# Side-chain replacements in a minibinder for 3-isopropylmalate dehydratase

The site on 3-isopropylmalate dehydratase, from an unclassified Candidatus Margulisiibacteriota, mixed nonpolar side chains with basic residues and loop backbone. A binder had to cover the greasy surface without stranding the polar groups beside it. All structures and binding effects were computed, not measured.

Target sequence: MKIKGTVYKLEKIEDDVNCDYIISGKYKFQSEDKSFLAKHIFEDIEPGINDKITRGDFLVGGYNFGCGSTREQALQALLAAGIKVIIAKSFAHTFYRNAFNNGFLLIECNTDYMETKDEIEIDLKNNFLRNINKQLGIKMVPIEPAILKIYYDGGIINHLKKNKGRYNL

Starting 63-residue minibinder: MKYSKKELMKVAKKIFKKLKEKYPEDFKELDIEEGADELVKLYAPMFDDFDEIKKAFDALLKQ

Computed backbone of the complex, before any changes:
Amino acid sequence: MKIKGTVYKLEKIEDDVNCDYIISGKYKFQSEDKSFLAKHIFEDIEPGINDKITRGDFLVGGYNFGCGSTREQALQALLAAGIKVIIAKSFAHTFYRNAFNNGFLLIECNTDYMETKDEIEIDLKNNFLRNINKQLGIKMVPIEPAILKIYYDGGIINHLKKNKGRYNL
Amino acid sequence: MKYSKKELMKVAKKIFKKLKEKYPEDFKELDIEEGADELVKLYAPMFDDFDEIKKAFDALLKQ
């Protein structure tokens, strides 16, 4: 299965994208409404970002994406804003697991040659990305099969319900 | 390893109990101990932060 999307690469921050940068504490405590949170993603560091992204875009960052606390609301805000995939050089461990538990796809690879508006094709079967605009192939870190199954099932709750609570590899 | 096996099972039992309470038909074939054991197997590579995993489950189950 191949997944296509357009890159939005963060302009003001590359490494250590903290969950509090993704959604500020003041908005997390005002409402749990996903539509509200989505309107305020990155508001402290990239105000107006929602006018620059299109639903289905791939958000691109550097090392240690998703560090810090309050990880669930950050994921929910990004999903509600229409971000389809996050691509980064690495992810904070808990953020990575929580994303797949929410049915959100995270890709680890070299992001140095990705630019905003590049078109990316992700090939999960072959662990490979193609940057169409740059005619460049990029190898991704393989996703563990059990975690990938959680993604295909639409998140951990649906995965567990489908398997009636049993872990089957 | 931050957690002992006993501590991991304790957290996993809490998670599976909530799953069973919210979705009794989906999980009726497993008791709490069996379901907790399956969860530990699934999250074995992620034992460093099992309290955060429980927190994420709690948030997902509120929906």
């Amino acid at each position: 299965m191949k997944i296509k999307g357009t890159v939005y690469k963060l302009e003001k921050i590359e490494d250590d994208v903290n969950c509090d940068y993704i959604i500020s504490g003041k908005y997390k405590f005002q409402s749990e409404d996903k539509s509200f949170l989505a309107k305020h993603i990155f508001e402290d560091i990239e105000p107006g970002i929602n006018d620059k992204i299109t639903r289905g875009d791939f958000l691109v960052g550097g090392y240690n994406f998703g560090c810090g606390s309050t990880r669930e609301q950050a994921l929910q805000a990004l999903l509600a804003a229409g971000i389809k995939v996050i691509i980064a050089k690495s992810f904070a461990h808990t953020f990575y697991r929580n994303a797949f538990n929410n049915g959100f796809l995270l890709i680890e690879c070299n992001t140095d040659y990705m630019e905003t508006k590049d078109e990316i094709e992700i090939d999960l079967k072959n662990n490979f990305l193609r940057n169409i605009n740059k005619q460049l192939g990029i190898k991704m870190v393989p996703i563990e099969p059990a975690i990938l199954k959680i993604y295909y099932d639409g998140g951990i709750i649906n995965h567990l319900k489908k398997n009636k609570g049993r872990y089957n590899l | 390893m931050k957690y002992s096996k006993k501590e991991l099972m304790k957290v996993a039992k809490k998670i599976f109990k909530k799953l069973k309470e919210k979705y009794p038909e989906d999980f009726k074939e497993l008791d709490i101990e069996e379901g907790a054991d399956e969860l530990v197997k699934l999250y074995a590579p992620m034992f460093d932060d099992f309290d955060e995993i429980k927190k994420a489950f709690d948030a997902l189950l509120k929906q």

Each candidate was made from, and compared with, the baseline, the best design up to that point.

Candidate 1. After Y23K and E29A, predicted affinity was far lower. In the binder's loop, Tyr23 had rested against target Ile157 and Lys161, and Glu29 had formed a salt bridge with target Arg166. No reliable pose emerged. Losing an aromatic ring and an acid beside this basic patch plausibly hurt, but the two effects could not be separated.

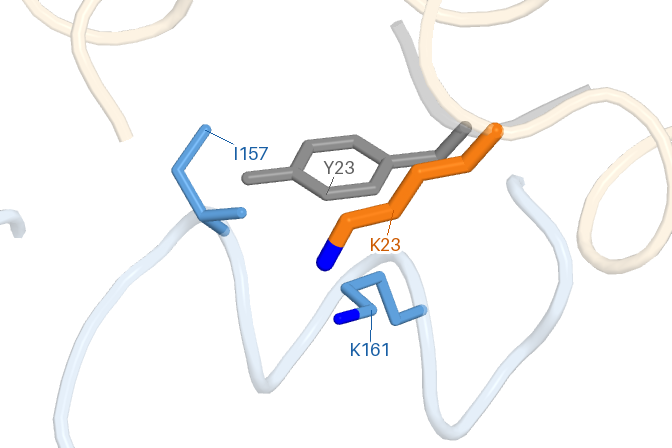
Y23K overlaid on the earlier pose near target Ile157 and Lys161, with the old side chain gray, the new one orange and target residues blue. Throughout, dashed lines are the polar contacts of just the one model drawn; the description keeps to bonds found in a majority of the models.

Candidate 2. F57M with Q63N moved predicted binding in no clear direction. Phe57, in the binder's third helix, had covered target Ile156, Ile157 and Leu160, while terminal Gln63 had only grazed the target. Neither new residue held a steady contact. The pose shifted, and new contacts, including binder Phe47 with target Thr70, may have compensated.

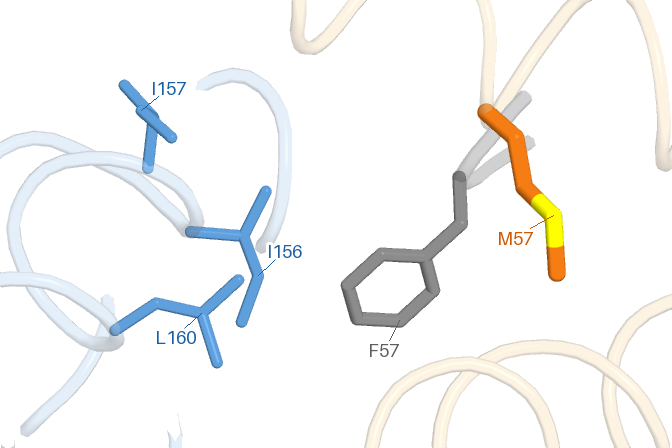
F57M with target Ile156, Ile157 and Leu160.

Candidate 3. Predicted affinity after L61M was essentially unchanged. Binder Leu61, in the third helix, had leaned on target Ile157, which methionine only brushed. That contact apparently contributed little.

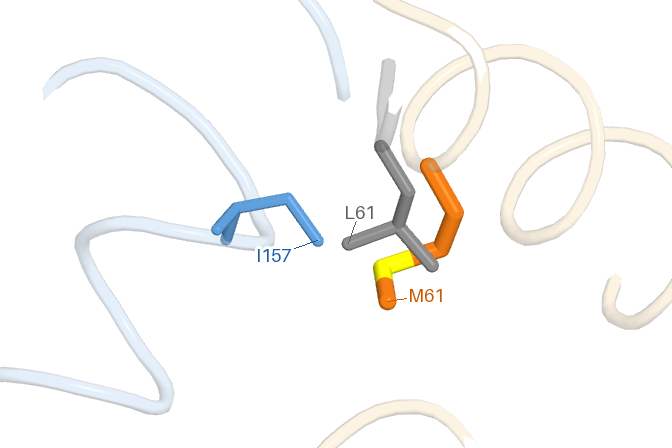
L61M with target Ile157.

Candidate 4. For F27L, predicted binding weakened relative to the baseline. The binder's loop residue Phe27 had lain against target Leu160, Lys161, Lys164 and Gly165, and leucine gave no dependable pose. A broad, flat ring probably suited this surface better than a smaller, branched chain.

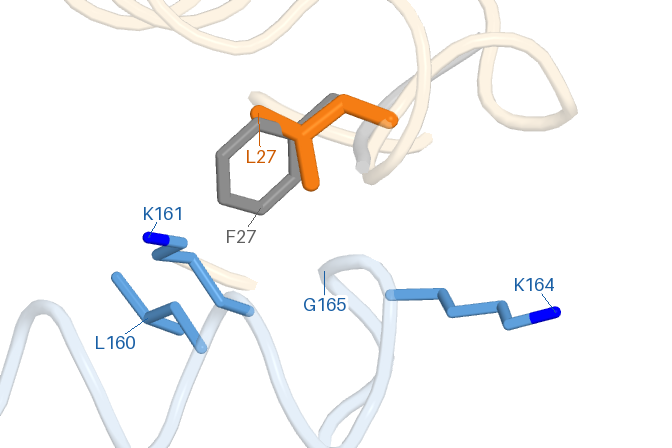
F27L overlaid on the earlier pose near target Leu160, Lys161, Lys164 and Gly165.

Candidate 5. Carrying F57L, the modelled complex appeared about as stable as the baseline. Like methionine, leucine gave up the ring's contacts with target Ile156, Ile157 and Leu160. A new salt bridge between binder Glu38 and target Arg166 may have offset the loss.

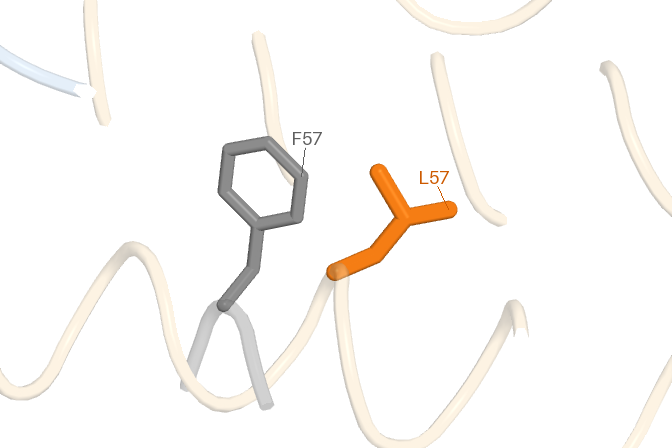
F57L with the old binder overlaid on the new pose and no target residue near enough to draw.

Candidate 6. F57K was predicted to give a much poorer binder. The contacts of binder Phe57 gave way to an unresolved pose. Since methionine and leucine had been tolerated, the likely problem was a charge in nonpolar surroundings, which could have disturbed the interface or the binder's own core.

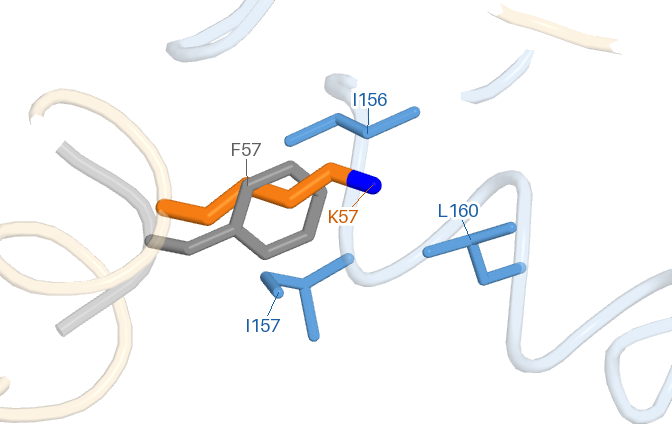
F57K with target Ile156, Ile157 and Leu160.

Candidate 7. After P45K, predicted affinity was far higher, and this design became the baseline. Pro45, in the binder's second helix, had made no lasting target contact, whereas lysine lay along target Tyr167 and Leu169. Binder Leu42 also gained target Leu160 and Leu169. Lysine's long hydrocarbon stem probably supplied useful surface, and removing proline may have steadied the helix.

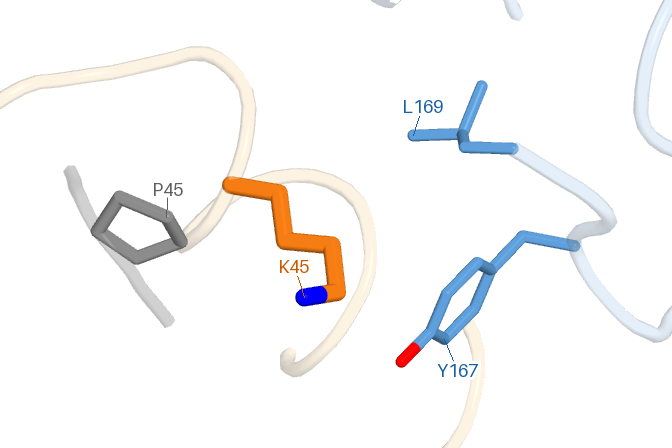
P45K near target Tyr167 and Leu169, with the old binder overlaid on the new pose.

Candidate 8. Y43K sent predicted binding downward. Binder Tyr43, in the second helix, had touched target Ile156; lysine found no stable partner, and neighboring Leu42 lost target Leu169. A flexible, charged chain was probably a poor substitute for a ring beside isoleucine.

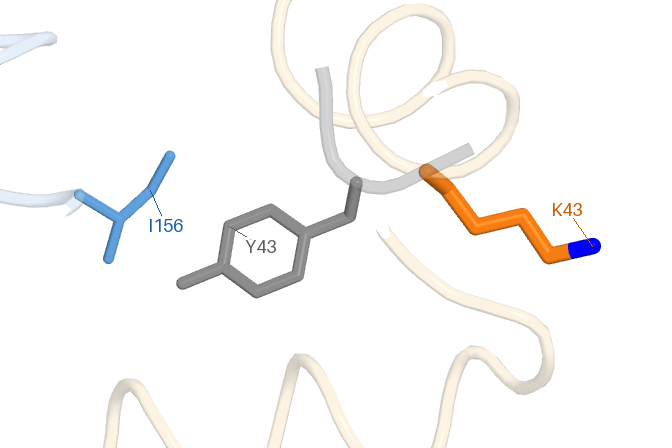
Y43K with target Ile156.

Candidate 9. Predicted affinity after F47E was sharply reduced. Phe47, in the loop following the binder's second helix, had covered target Arg97, Asn98 and Asn101. Glutamate formed a salt bridge with Arg97 and a hydrogen bond to target His93, but binder Lys41 and Leu42 lost contacts. The polar gains evidently did not repay the lost packing.

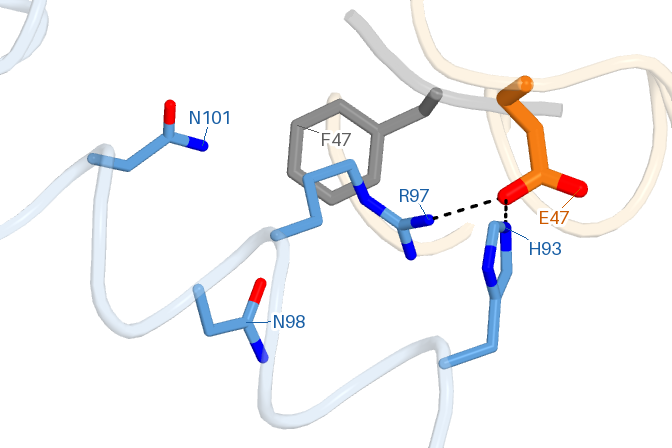
F47E with target His93, Arg97, Asn98 and Asn101.

Candidate 10. With K41W and F47T, predicted binding weakened greatly. In the binder's second helix, tryptophan kept the contact of Lys41 with target Tyr167 and added target Asn168. Threonine, unlike Phe47, scarcely reached target Arg97. Loss of that ring was the likelier cause, given F47E, although K41W was never tested alone.

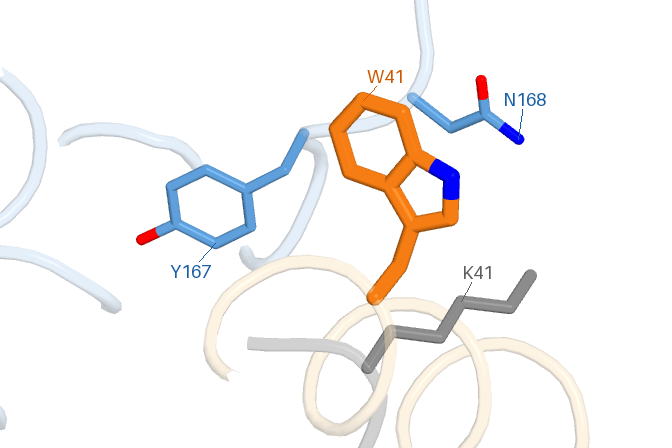
K41W with target Tyr167 and Asn168.

Candidate 11. Carrying E38K, the modelled complex appeared far less stable. Glu38, in the binder's second helix, had paired with target Arg166, touched Gly165 and hydrogen-bonded to the Tyr167 backbone. Lysine merely rested against Tyr167. Charge reversal removed both polar links and probably introduced repulsion from the arginine.

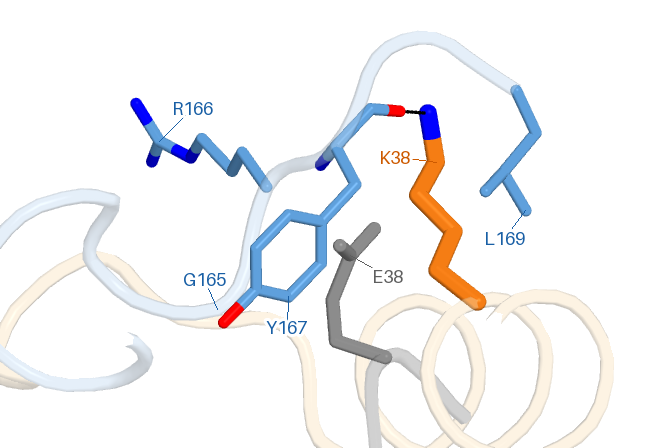
E38K with target Gly165, Arg166, Tyr167 and Leu169.

Candidate 12. M46L was predicted to be a neutral change. Met46, at the end of the binder's second helix, had touched target Ile147, Ile150 and Ile156. Leucine retained only Ile150 and the backbone hydrogen bond to target Arg97, suggesting that methionine's extra reach was worth little.

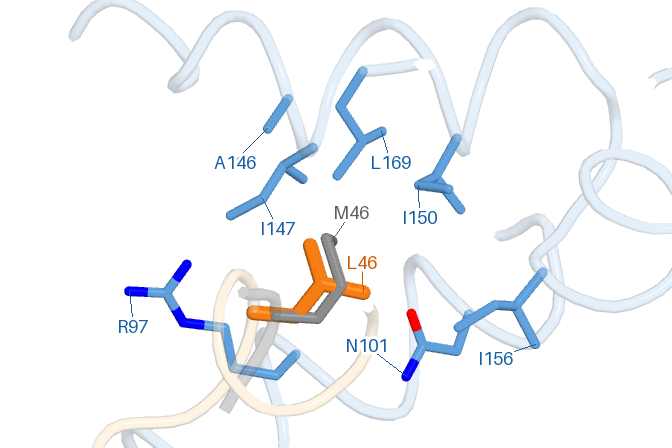
M46L with target residues including Arg97, Ile147, Ile150 and Ile156.

Candidate 13. After F27Y, predicted affinity was far lower. Binder Phe27 had fitted against target Leu160, Lys161 and Gly165, and tyrosine yielded no trustworthy pose. Together with F27L, this suggested a snug site that needed the ring but could not accommodate a hydroxyl.

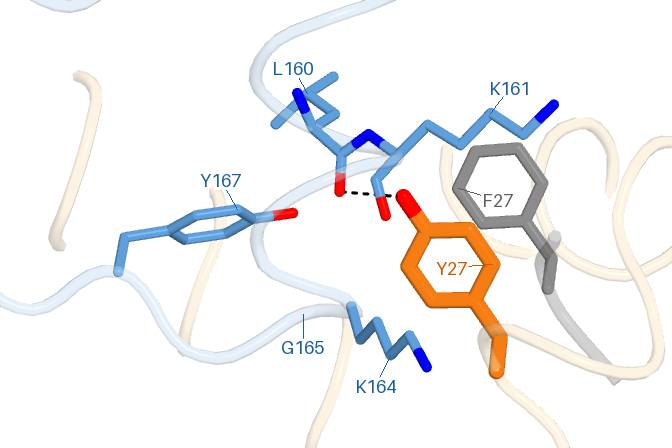
F27Y with target Leu160, Lys161, Lys164, Gly165 and Tyr167.

Candidate 14. K45F with M46D drove predicted binding steeply downward. At binder position 45, phenylalanine lost lysine's contacts with target Tyr167 and Leu169. At position 46, aspartate left the target's isoleucines for a salt bridge with Arg97 and a backbone hydrogen bond to His93. Either loss of nonpolar contact could have been responsible.

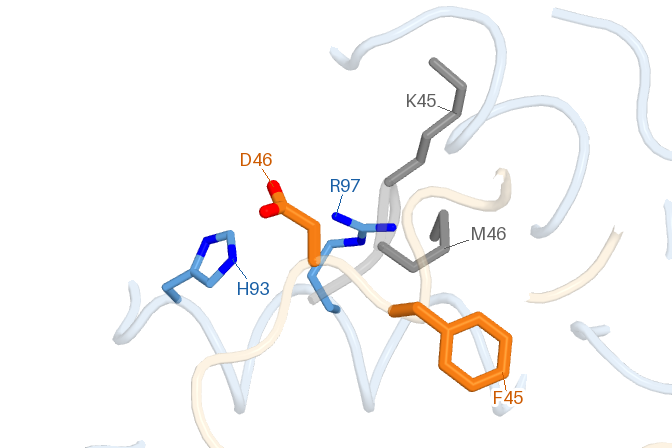
M46D and K45F near target His93 and Arg97, with the old binder overlaid on the new pose.

Candidate 15. Predicted affinity after M46V was greatly improved, and this design became the baseline. Valine kept target Ile147 and gained Phe100, while giving up methionine's other contacts, including the backbone bond to Arg97. Binder Tyr43 also reached Phe100. Since leucine had brought no gain, branching close to the backbone may have seated the helix better.

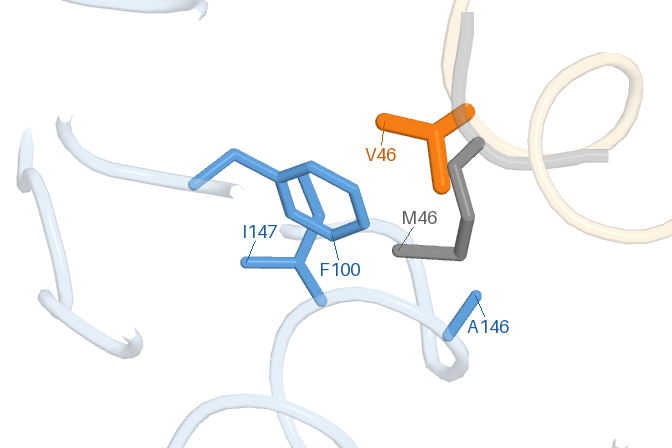
M46V near target Phe100, Ala146 and Ile147, with the old binder overlaid on the new pose.

Candidate 16. For V46I, predicted binding was about level with the baseline. Isoleucine preserved valine's contacts with target Phe100 and Ile147 and added Ala146. The shared β-branched shape seemed to matter more than the extra carbon, and valine was retained.

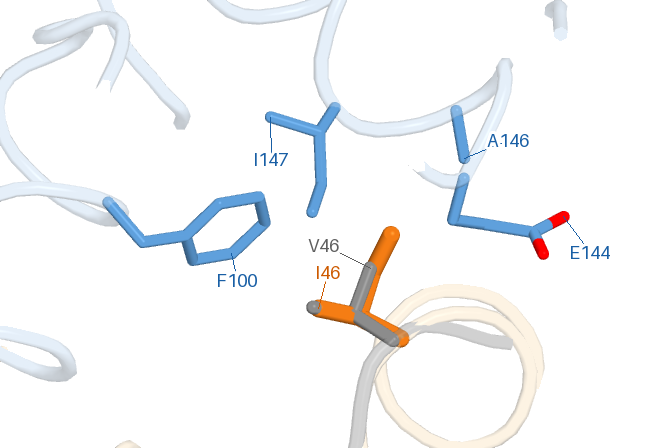
V46I with target Phe100, Glu144, Ala146 and Ile147.

Candidate 17. Carrying F16Y and Q63M, the modelled complex appeared more stable, and it became the baseline. In the binder's first helix, tyrosine kept the contact of Phe16 with target Gly165 and added a hydrogen bond to its backbone. Terminal methionine lay against target Asn101 and Asn102, replacing glutamine's contact with Glu72 and hydrogen bond to Asn102. Binder Asp26 also gained a backbone bond to Gly165. Tighter anchoring of that target loop was a plausible explanation, but neither replacement was isolated.

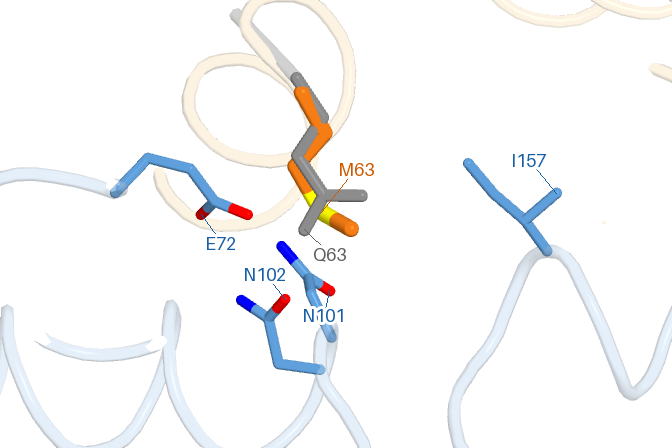
Q63M with target Glu72, Asn101, Asn102 and Ile157.

Candidate 18. Y43L with V46L was predicted to give a much poorer binder. Leucine at binder position 43 lost tyrosine's contacts with target Phe100 and Ile156 and its hydrogen bond to Asn101. Leucine at 46 traded target Phe100 and Ile147 for neighbors including Ile150 and Ile156. The pose shifted, and both hydrogen bonds to target Gly165 disappeared. Earlier results at both positions suggested that either replacement could have contributed.

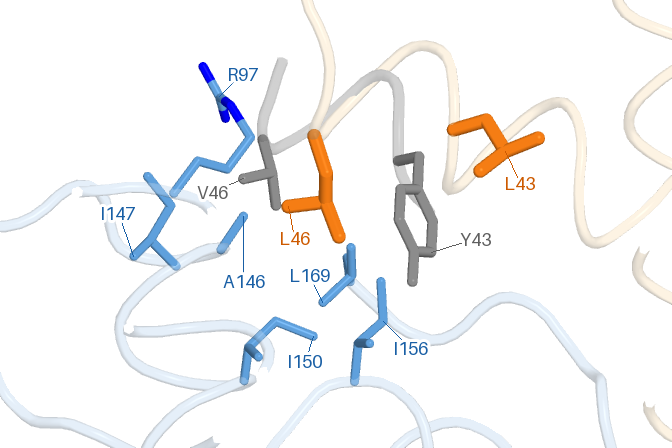
V46L and Y43L near target residues including Ile147, Ile150 and Ile156, with the old binder overlaid on the new pose.

Candidate 19. After E52D, predicted affinity was about the same, and the baseline stood. The shorter acid in the binder's third helix kept the salt bridge to target Arg97, so chain length apparently mattered little.

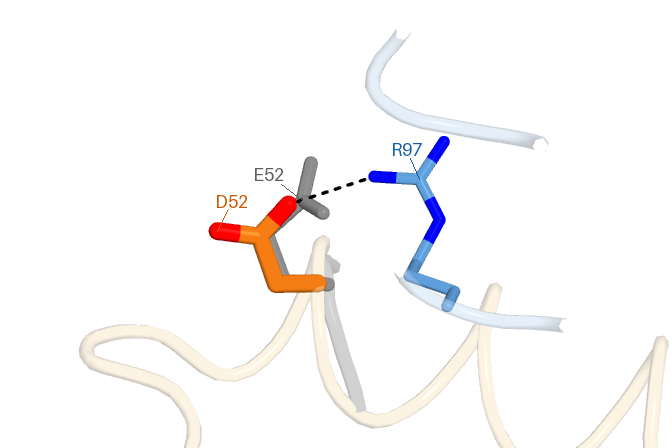
E52D with target Arg97.

The best design was candidate 17, which carried F16Y, P45K, M46V and Q63M. It was predicted to bind far better than the starting design, with a confidently modelled interface.

Final sequence: MKYSKKELMKVAKKIYKKLKEKYPEDFKELDIEEGADELVKLYAKVFDDFDEIKKAFDALLKM

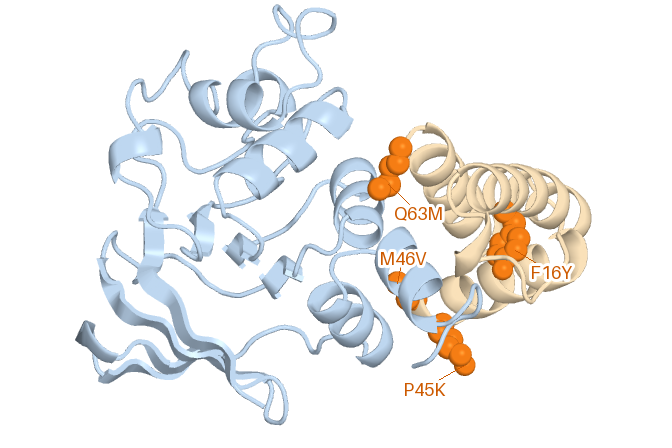
The whole final complex, with the target pale blue, the binder pale orange and side chains differing from the start as orange spheres.

Overall, the predictions favored a β-branched nonpolar residue at binder position 46, against target Phe100 and Ile147, flanked by aromatic Tyr43 and Phe47. At the target's C-terminal end, they favored binder Phe27 against Leu160 and Gly165, acidic Glu38 beside Arg166 and the Tyr167 backbone, and Lys45 along Tyr167 and Leu169. Binder Tyr16 with Met63, and retention of Tyr23 with Glu29, were supported only as pairs. Conservative changes were tolerated at binder positions 52, 57 and 61. The predictions disfavored lysine at 38, 43 or 57, leucine or tyrosine at 27, and trading the ring at 47 for a polar group, even one that formed a salt bridge.